The target was a recombinase family protein from Pseudomonadota, possibly a single domain of it. Its site combined a largely hydrophobic helical surface, a strand edge and adjoining loops.

Target sequence: MARISYYRCSSDTQSIEAQRAALGGQFDREFSDEGVSGATLAADRPGFAKLLSFIRDGDSLHLYALDRLGRDALDVQATVRKLLEMGVTIDVRGLGVNGGAKVGHSAA

Starting binder, a 78-residue minibinder: MKKEEKEKLYEEALKIYEKVKEKVKNDPEKYKEFKKYENEFVHDYLVLEGLIKSEDKKTEEERIEFGKEFIKYLKKNQ

The two are predicted to dock like this:
């Protein structure tokens, strides 16, 4: 049972080391897509395709944020369900650098 | 009630999500805002469904409340 991480960044900002540092764990294998747009379907990403060929039933996939797994909500949901069908568990740190839409007033 | 409430929220959101996405996709500032809402919505939905684990500290109630906010946001931009 392997602990696997996946990272993705666009070409204009280097963030893979930041994502790796934020996850903080030791992983048996890392996969990445450097210079790949978030608008690209997960299935079309070369590094993710290699990850899918490696990952097996009982492995865990670790991500800085869920938006690493797809270009939109539908792609992310489909990708998550595919991984679950393969017997893979998915663990995300949070909402990532861009965060969520936490609108409204601050409360203590 | 919460189980049925969150299912209803997510079904309602899906009905208008694609229309709003199409309306805002060519406006950089509106699209940036849309992606933040979308990101938090799908994250919360998948956690509530038990399909992913998250290290954030949100409660089930906070995730459901955000779903209501997402629907309000979608209707405002529809």
């Amino acid at each position: 049972m392997a602990r696997i991480s996946y990272y993705r960044c666009s070409s204009d900002t280097q963030s893979i080391e930041a994502q790796r540092a934020a996850l903080g764990g030791q992983f048996d294998r890392e996969f990445s897509d450097e210079g790949v747009s978030g608008a690209t379907l997960a299935a079309d990403r070369p590094g993710f395709a290699k990850l899918l060929s490696f990952i097996r039933d009982g492995d865990s996939l670790h991500l800085y944020a869920l938006d690493r797994l797809g270009r939109d909500a539908l792609d992310v949901q489909a990708t998550v369900r595919k991984l679950l069908e393969m017997g893979v568990t998915i663990d995300v740190r949070g909402l990532g650098v861009n965060g969520g839409a936490k609108v409204g007033h601050s409360a203590a | 009630m919460k189980k049925e409430e969150k299912e209803k929220l997510y079904e309602e959101a899906l009905k208008i999500y694609e229309k709003v996405k199409e309306k805002v996709k060519n406006d950089p500032e509106k699209y940036k805002e849309f992606k933040k809402y979308e990101n938090e919505f799908v994250h919360d939905y998948l956690v509530l469904e038990g399909l992913i684990k998250s290290e954030d500290k949100k409660t089930e109630e906070e995730r459901i409340e955000f779903g209501k906010e997402f629907i309000k946001y979608l209707k405002k931009n529809q």

The binder's second helix lay against target Leu66, Ala73, Val80 and Leu95, and the loop after it paired with the backbone of target Ile90 and Val92. All structures and effects were computed, with none measured experimentally. Each step mutated the template, the best binder so far.

Step 1 made Asn39→His and Val42→Ile. Asn39 had hydrogen-bonded to the backbone of target Gly99, and Val42 had rested on target Ala73. Predicted binding was greatly reduced. No reliable pose emerged, leaving the cause unclear.

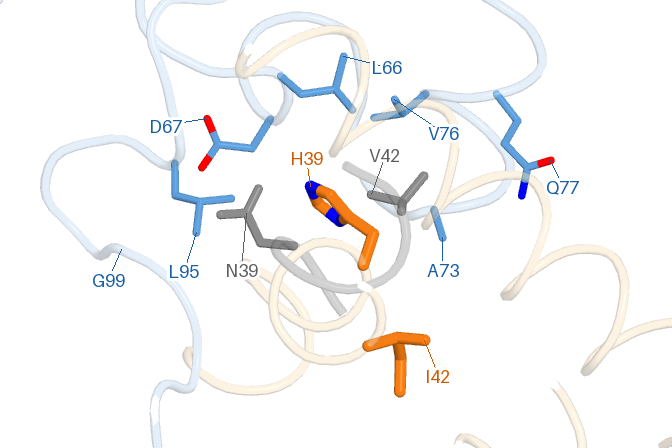
Asn39→His and Val42→Ile overlaid on the earlier pose near target Asp67, Ala73 and Gly99, with old side chains gray, new ones orange and target residues blue. Throughout, dashed lines are the polar contacts of just the one model drawn; the text follows the consensus of the predictions, so the two can differ.

Step 2 tried Asn39→Gly, at the same Gly99 contact, with Tyr45→Met, where the tyrosine had grazed target Gln77 and Arg81. The predicted loss was large, and the binder's placement uncertain. Glycine may have loosened the helix.

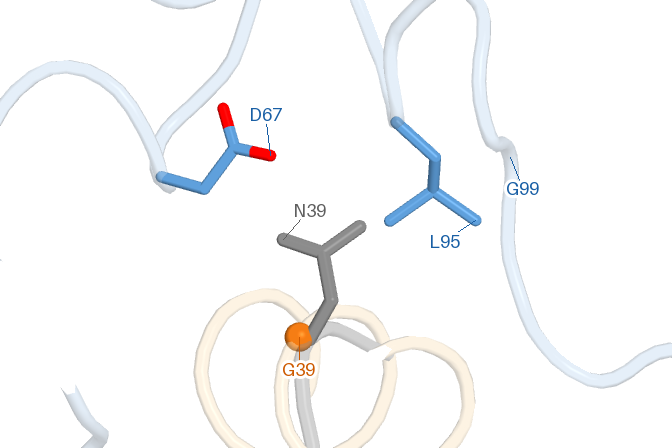
Asn39→Gly overlaid on the earlier pose, with target Asp67, Leu95 and Gly99.

Step 3 combined Glu38→Leu and Ser54→Ala. Glu38 had lain against target Asp72 and Ala73, hydrogen-bonding to the latter's backbone, while Ser54 had skimmed target Val92, Arg93 and Gly94. The modelled interaction got much weaker, with no trustworthy pose. Leucine's inability to form that side-chain bond may have contributed.

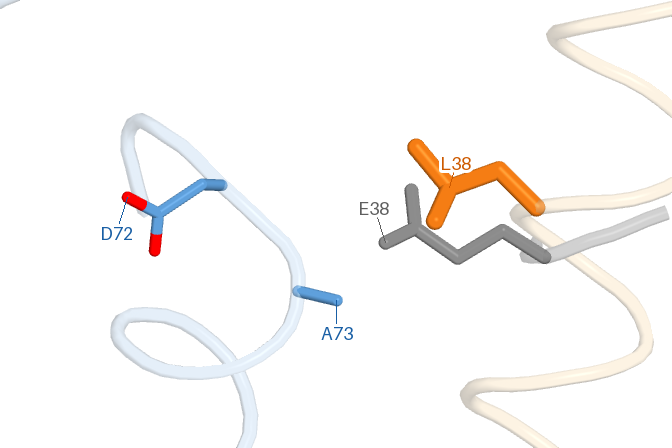
Glu38→Leu beside target Asp72 and Ala73.

Step 4 paired Val42→Ile, at target Ala73, with Leu51→Gln, at target Leu84. Predicted affinity increased, and this became the template. Both new residues kept those partners, while binder Asn39 lost its bond to Gly99. Isoleucine may have filled the space better, or glutamine suited an exposed loop, but the contacts did not settle which.

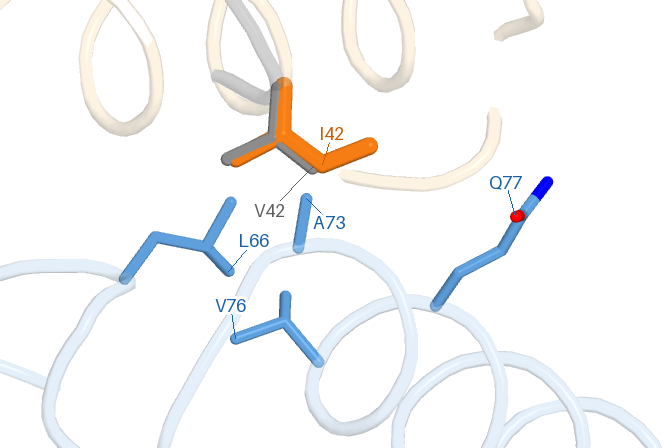
Val42→Ile among target Leu66, Ala73, Val76 and Gln77.

In step 5, Tyr37→Met changed a contact with target Ala101, and Ile52→Lys changed one with target Leu66, Val80 and Ile90. Predicted binding fell sharply, and no dependable pose was found. Burying a charge in that hydrophobic patch was probably costly.

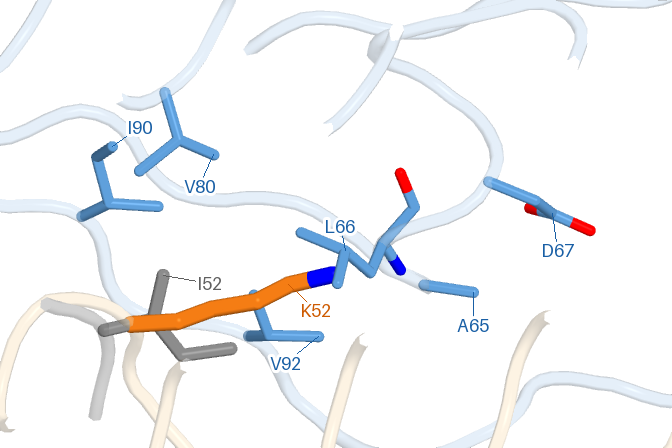
Ile52→Lys overlaid on the earlier pose, with target Leu66, Val80 and Ile90.

Step 6 introduced Lys32→Pro and Lys35→Glu. Lys32 had no stable partner, whereas Lys35 had hydrogen-bonded to the backbone of target Arg71. The modelled interaction weakened. Neither new residue held a contact, and binder Tyr17 and Glu18 gained packing as Tyr37, Glu38 and Glu40 lost some. Proline may have distorted the helix, or glutamate been repelled by target Asp72.

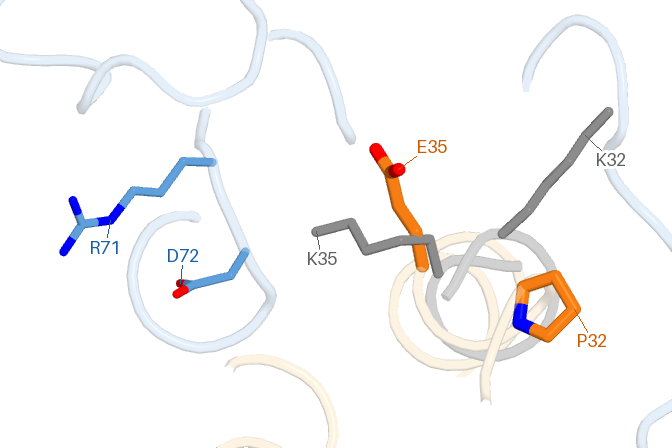
Lys35→Glu and Lys32→Pro, with target Arg71 and Asp72.

Step 7 made Tyr17→Phe and Ile42→Leu. Tyr17 had brushed target Asp72 and Ala73, and Ile42 had sat on Ala73. The result was a predicted loss. Phe17 made no lasting contact, and although Leu42 reached target Leu66, Ala73, Val76 and Gln77, binder Tyr10, Lys35 and Glu38 each lost an interaction. Leucine's different branching may have shifted the helix.

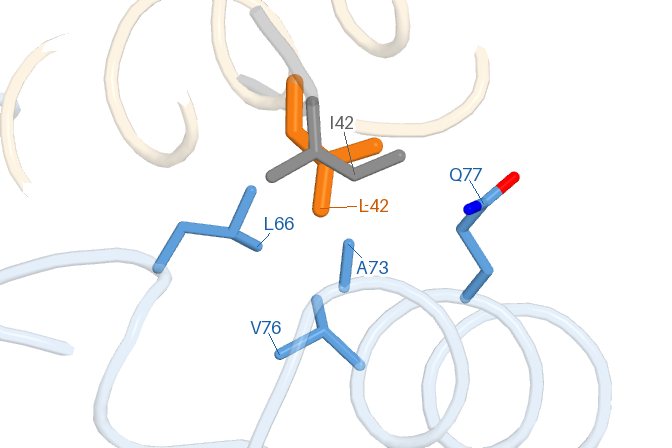
Ile42→Leu among target Leu66, Ala73, Val76 and Gln77.

Step 8 tested Tyr37→Ser, at target Ala101, with Ser54→Ala, near the target strand. Predicted affinity decreased steeply. Neither replacement engaged the target, and binder Tyr10 let go of target Gln77, though Ile42 and Leu46 gained contact with target Leu66. Losing the ring or the serine hydroxyl may have unsettled the binder's own structure.

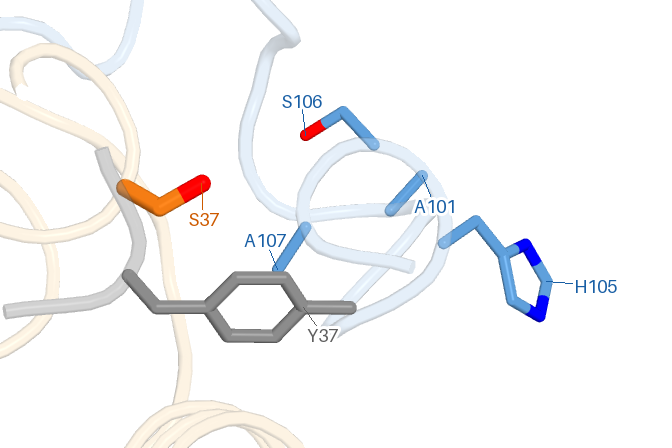
Tyr37→Ser near target Ala101 and His105.

Step 9 joined Tyr37→Ser, again at Ala101, to Ile52→Phe, at target Leu66, Val80 and Ile90. Predicted binding was far weaker and the pose unreliable. Phenylalanine may have been too bulky, but Ser37 had already featured in a large loss.

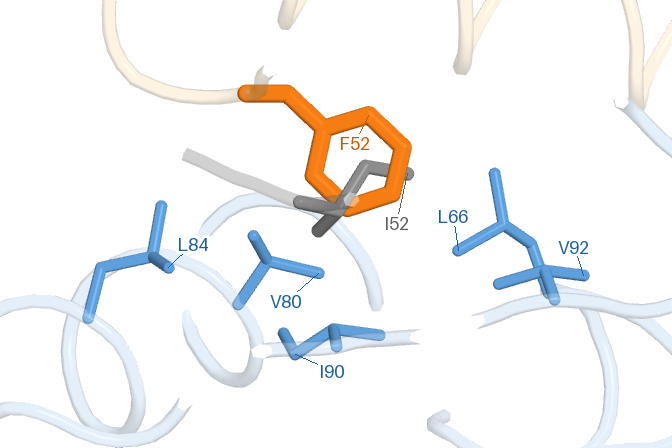
Ile52→Phe among target Leu66, Val80 and Ile90.

Step 10 shortened two acids with Glu38→Asp and Glu55→Asp. Glu38 had held target Asp72 and Ala73. Glu55 had paired with target Val92 through the backbone and touched Arg93, close to the like-charged Asp91. Predicted binding was reduced. Those contacts survived, the close approach to Asp91 disappeared, and binder Tyr17 and Ile42 gained interactions, so the contacts did not explain the loss.

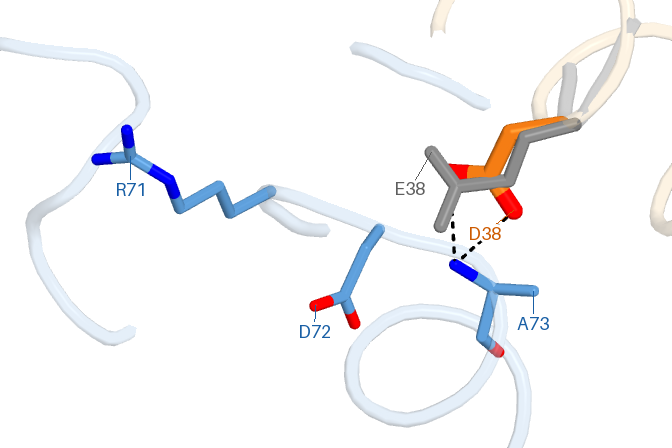
Glu38→Asp beside target Arg71, Asp72 and Ala73.

Step 11 brought Tyr37→His, at target Ala101, and Lys76→Ile, which lacked a regular partner. Predicted binding was essentially unchanged, and the template stayed. Neither new residue held the target, and binder Glu40 and Tyr10 lost contacts. Packing on Ala101 from position 37 thus seemed dispensable, although a ring there might still have mattered.

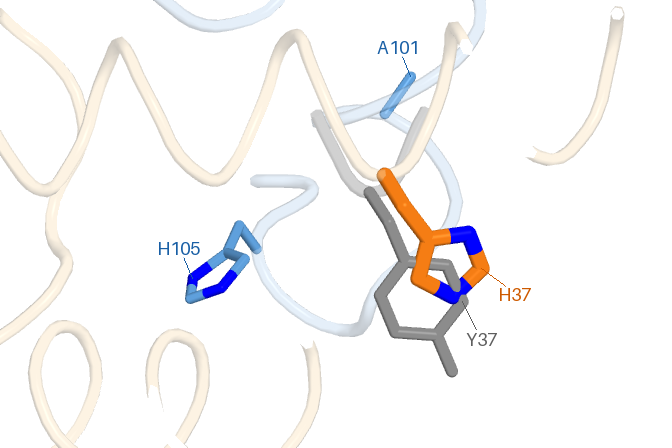
Tyr37→His near target Ala101 and His105.

Step 12 applied Ile52→Thr, at target Leu66, Val80 and Ile90, and Glu69→Met, which had no consistent target contact. A large predicted loss followed, without a credible pose. The smaller, more polar threonine probably covered the hydrophobic patch poorly.

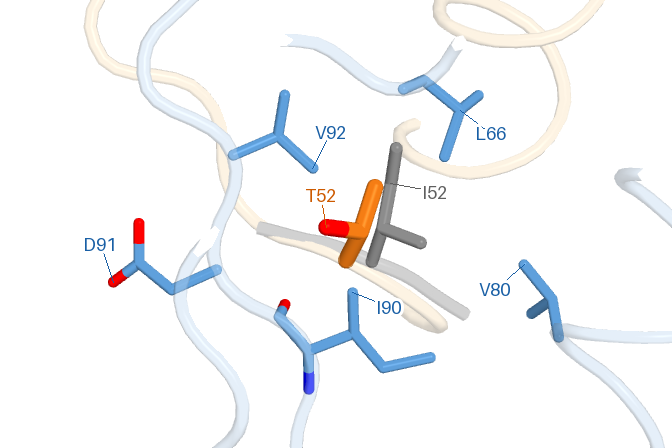
Ile52→Thr overlaid on the earlier pose, with target Leu66, Val80 and Ile90.

Step 13 made Gln51→Tyr, at target Leu84, and Glu55→Lys, at target Asp91, Val92 and Arg93. The modelled interaction got weaker. Tyr51 kept Leu84 and Lys55 still touched Arg93, but the backbone bond from position 55 to Val92 vanished. Disturbed strand pairing may have outweighed any relief of repulsion.

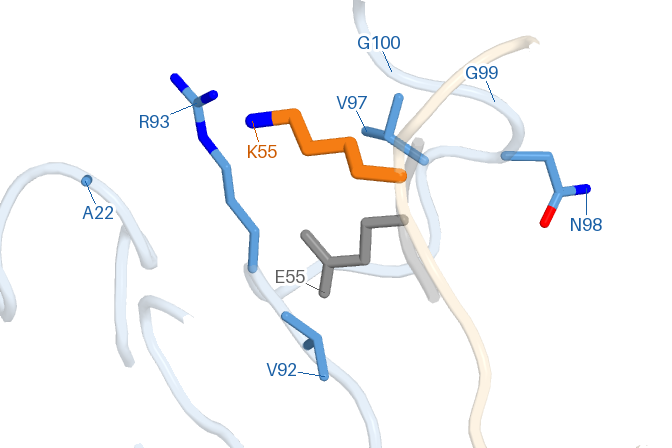
Glu55→Lys beside target Val92 and Arg93.

Step 14 combined Asn39→Arg and Glu69→Pro. Asn39 had been only lightly touching target Asp67 and Leu95, and Glu69 had no fixed partner. Predicted affinity decreased. Arg39 formed a salt bridge with Asp67, but binder Glu40 came off target Gly100, and binder Phe66 off Ala101. Proline in the third helix may have cancelled any benefit.

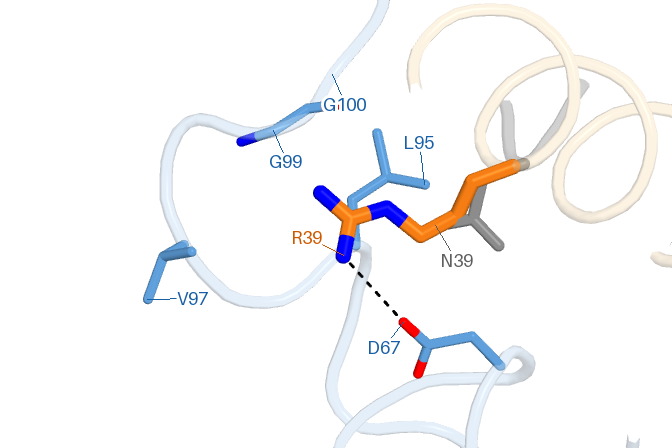
Asn39→Arg near target Asp67, Leu95 and Gly99.

Step 15 tried Lys35→Gln, at the backbone of target Arg71, with Gln51→Lys, at target Leu84. Predicted binding stayed about level, so the template was retained. Gln35 only grazed Arg71, Lys51 kept Leu84, and binder Tyr37, Glu38 and Glu40 shed some packing. Both mutated positions appeared to tolerate other long polar side chains.

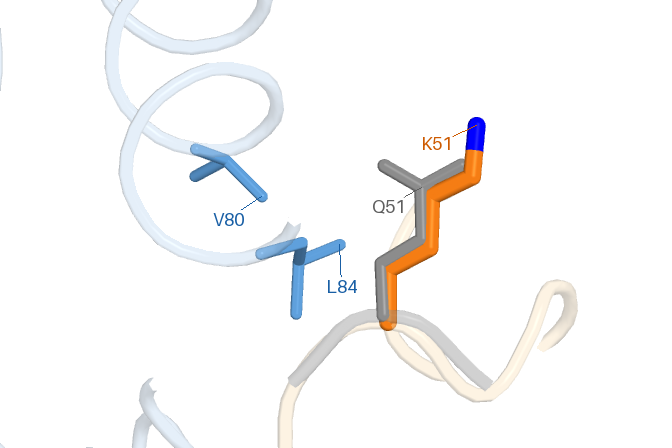
Gln51→Lys beside target Val80 and Leu84.

Step 16 made Leu14→Met and Asn39→His, whose original residues had skimmed target Leu74, and target Asp67 and Leu95, respectively. Predicted binding was improved, and both mutations entered the template. Met14 remained peripheral, while His39 hydrogen-bonded to the backbones of Asp67 and Gly99 and packed against Asp67 and Leu95. That bridge was the likelier source of the gain. Yet His39 and Ile42 had fared badly together in step 1, so their value apparently depended on Gln51, Met14 or both.

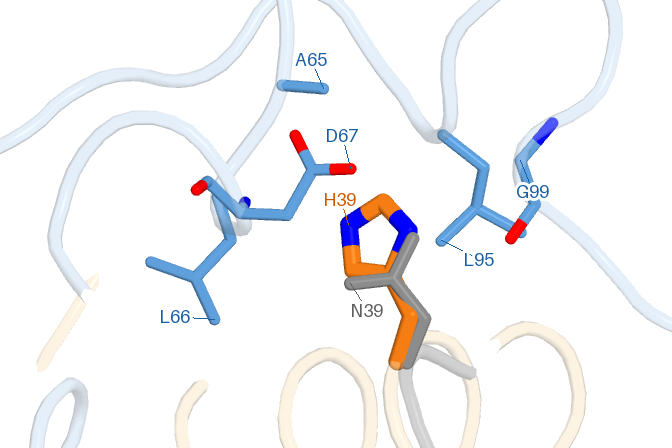
Asn39→His among target Asp67, Leu95 and Gly99.

Step 17 paired Glu38→Arg, at target Asp72 and Ala73, with His43→Thr, at target Leu66 and Leu95. The modelled interaction became far weaker, and its geometry uncertain. Arginine probably could not accept the backbone hydrogen bond, and threonine may have left a gap between the leucines.

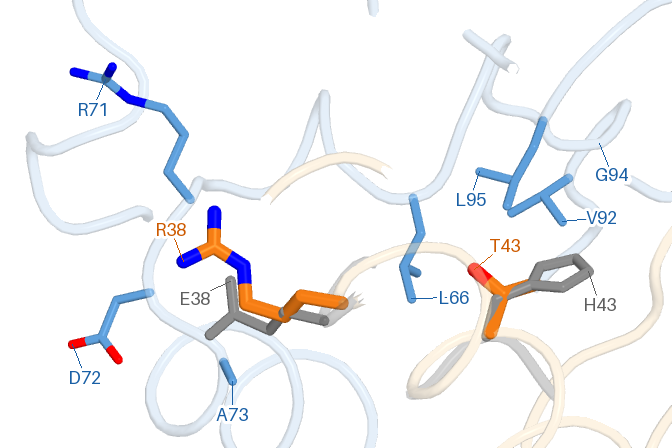
His43→Thr and Glu38→Arg, with target Leu66, Asp72, Ala73 and Leu95.

The best design came from step 16 and carried Leu14→Met, Asn39→His, Val42→Ile and Leu51→Gln. Its modelled interface was confident, and its predicted binding far better than at the start.

Final sequence: MKKEEKEKLYEEAMKIYEKVKEKVKNDPEKYKEFKKYEHEFIHDYLVLEGQIKSEDKKTEEERIEFGKEFIKYLKKNQ

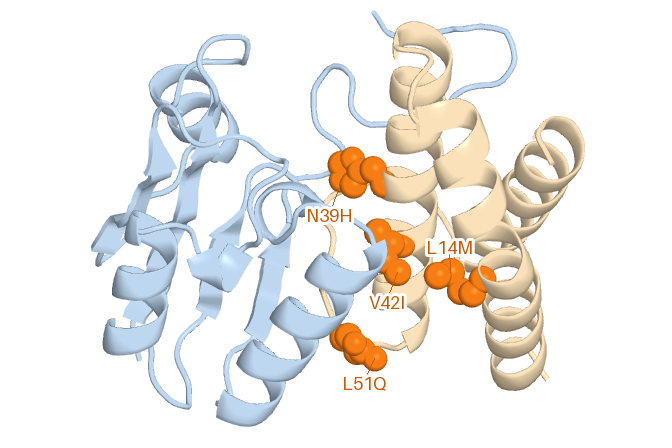
The final complex, with the target pale blue, the binder pale orange and the mutated side chains as orange spheres.

Because mutations came in pairs, preferences at single positions remained inferences. The predictions favored a hydrophobic center, with binder Ile52 on target Leu66, Val80 and Ile90, Ile42 on Ala73 and Gln77, Leu46 on Val80, and His43 between Leu66 and Leu95. Around it, they favored side chains that hydrogen-bonded to the target backbone: Glu38 to Ala73 and, alongside Met14 and Gln51, His39 to Asp67 and Gly99. The best design also kept the strand pairing of binder Lys53 and Glu55, the Lys21 salt bridge to target Asp72 and the Tyr10 bond to target Gln77.

Long polar residues suited binder positions 35 and 51, and a ring suited 37. The predictions argued against charged, polar or bulkier residues at 52, replacing Glu38 or Glu55, shrinking His43, leucine at 42, alanine at 54, and proline or glycine within the helices.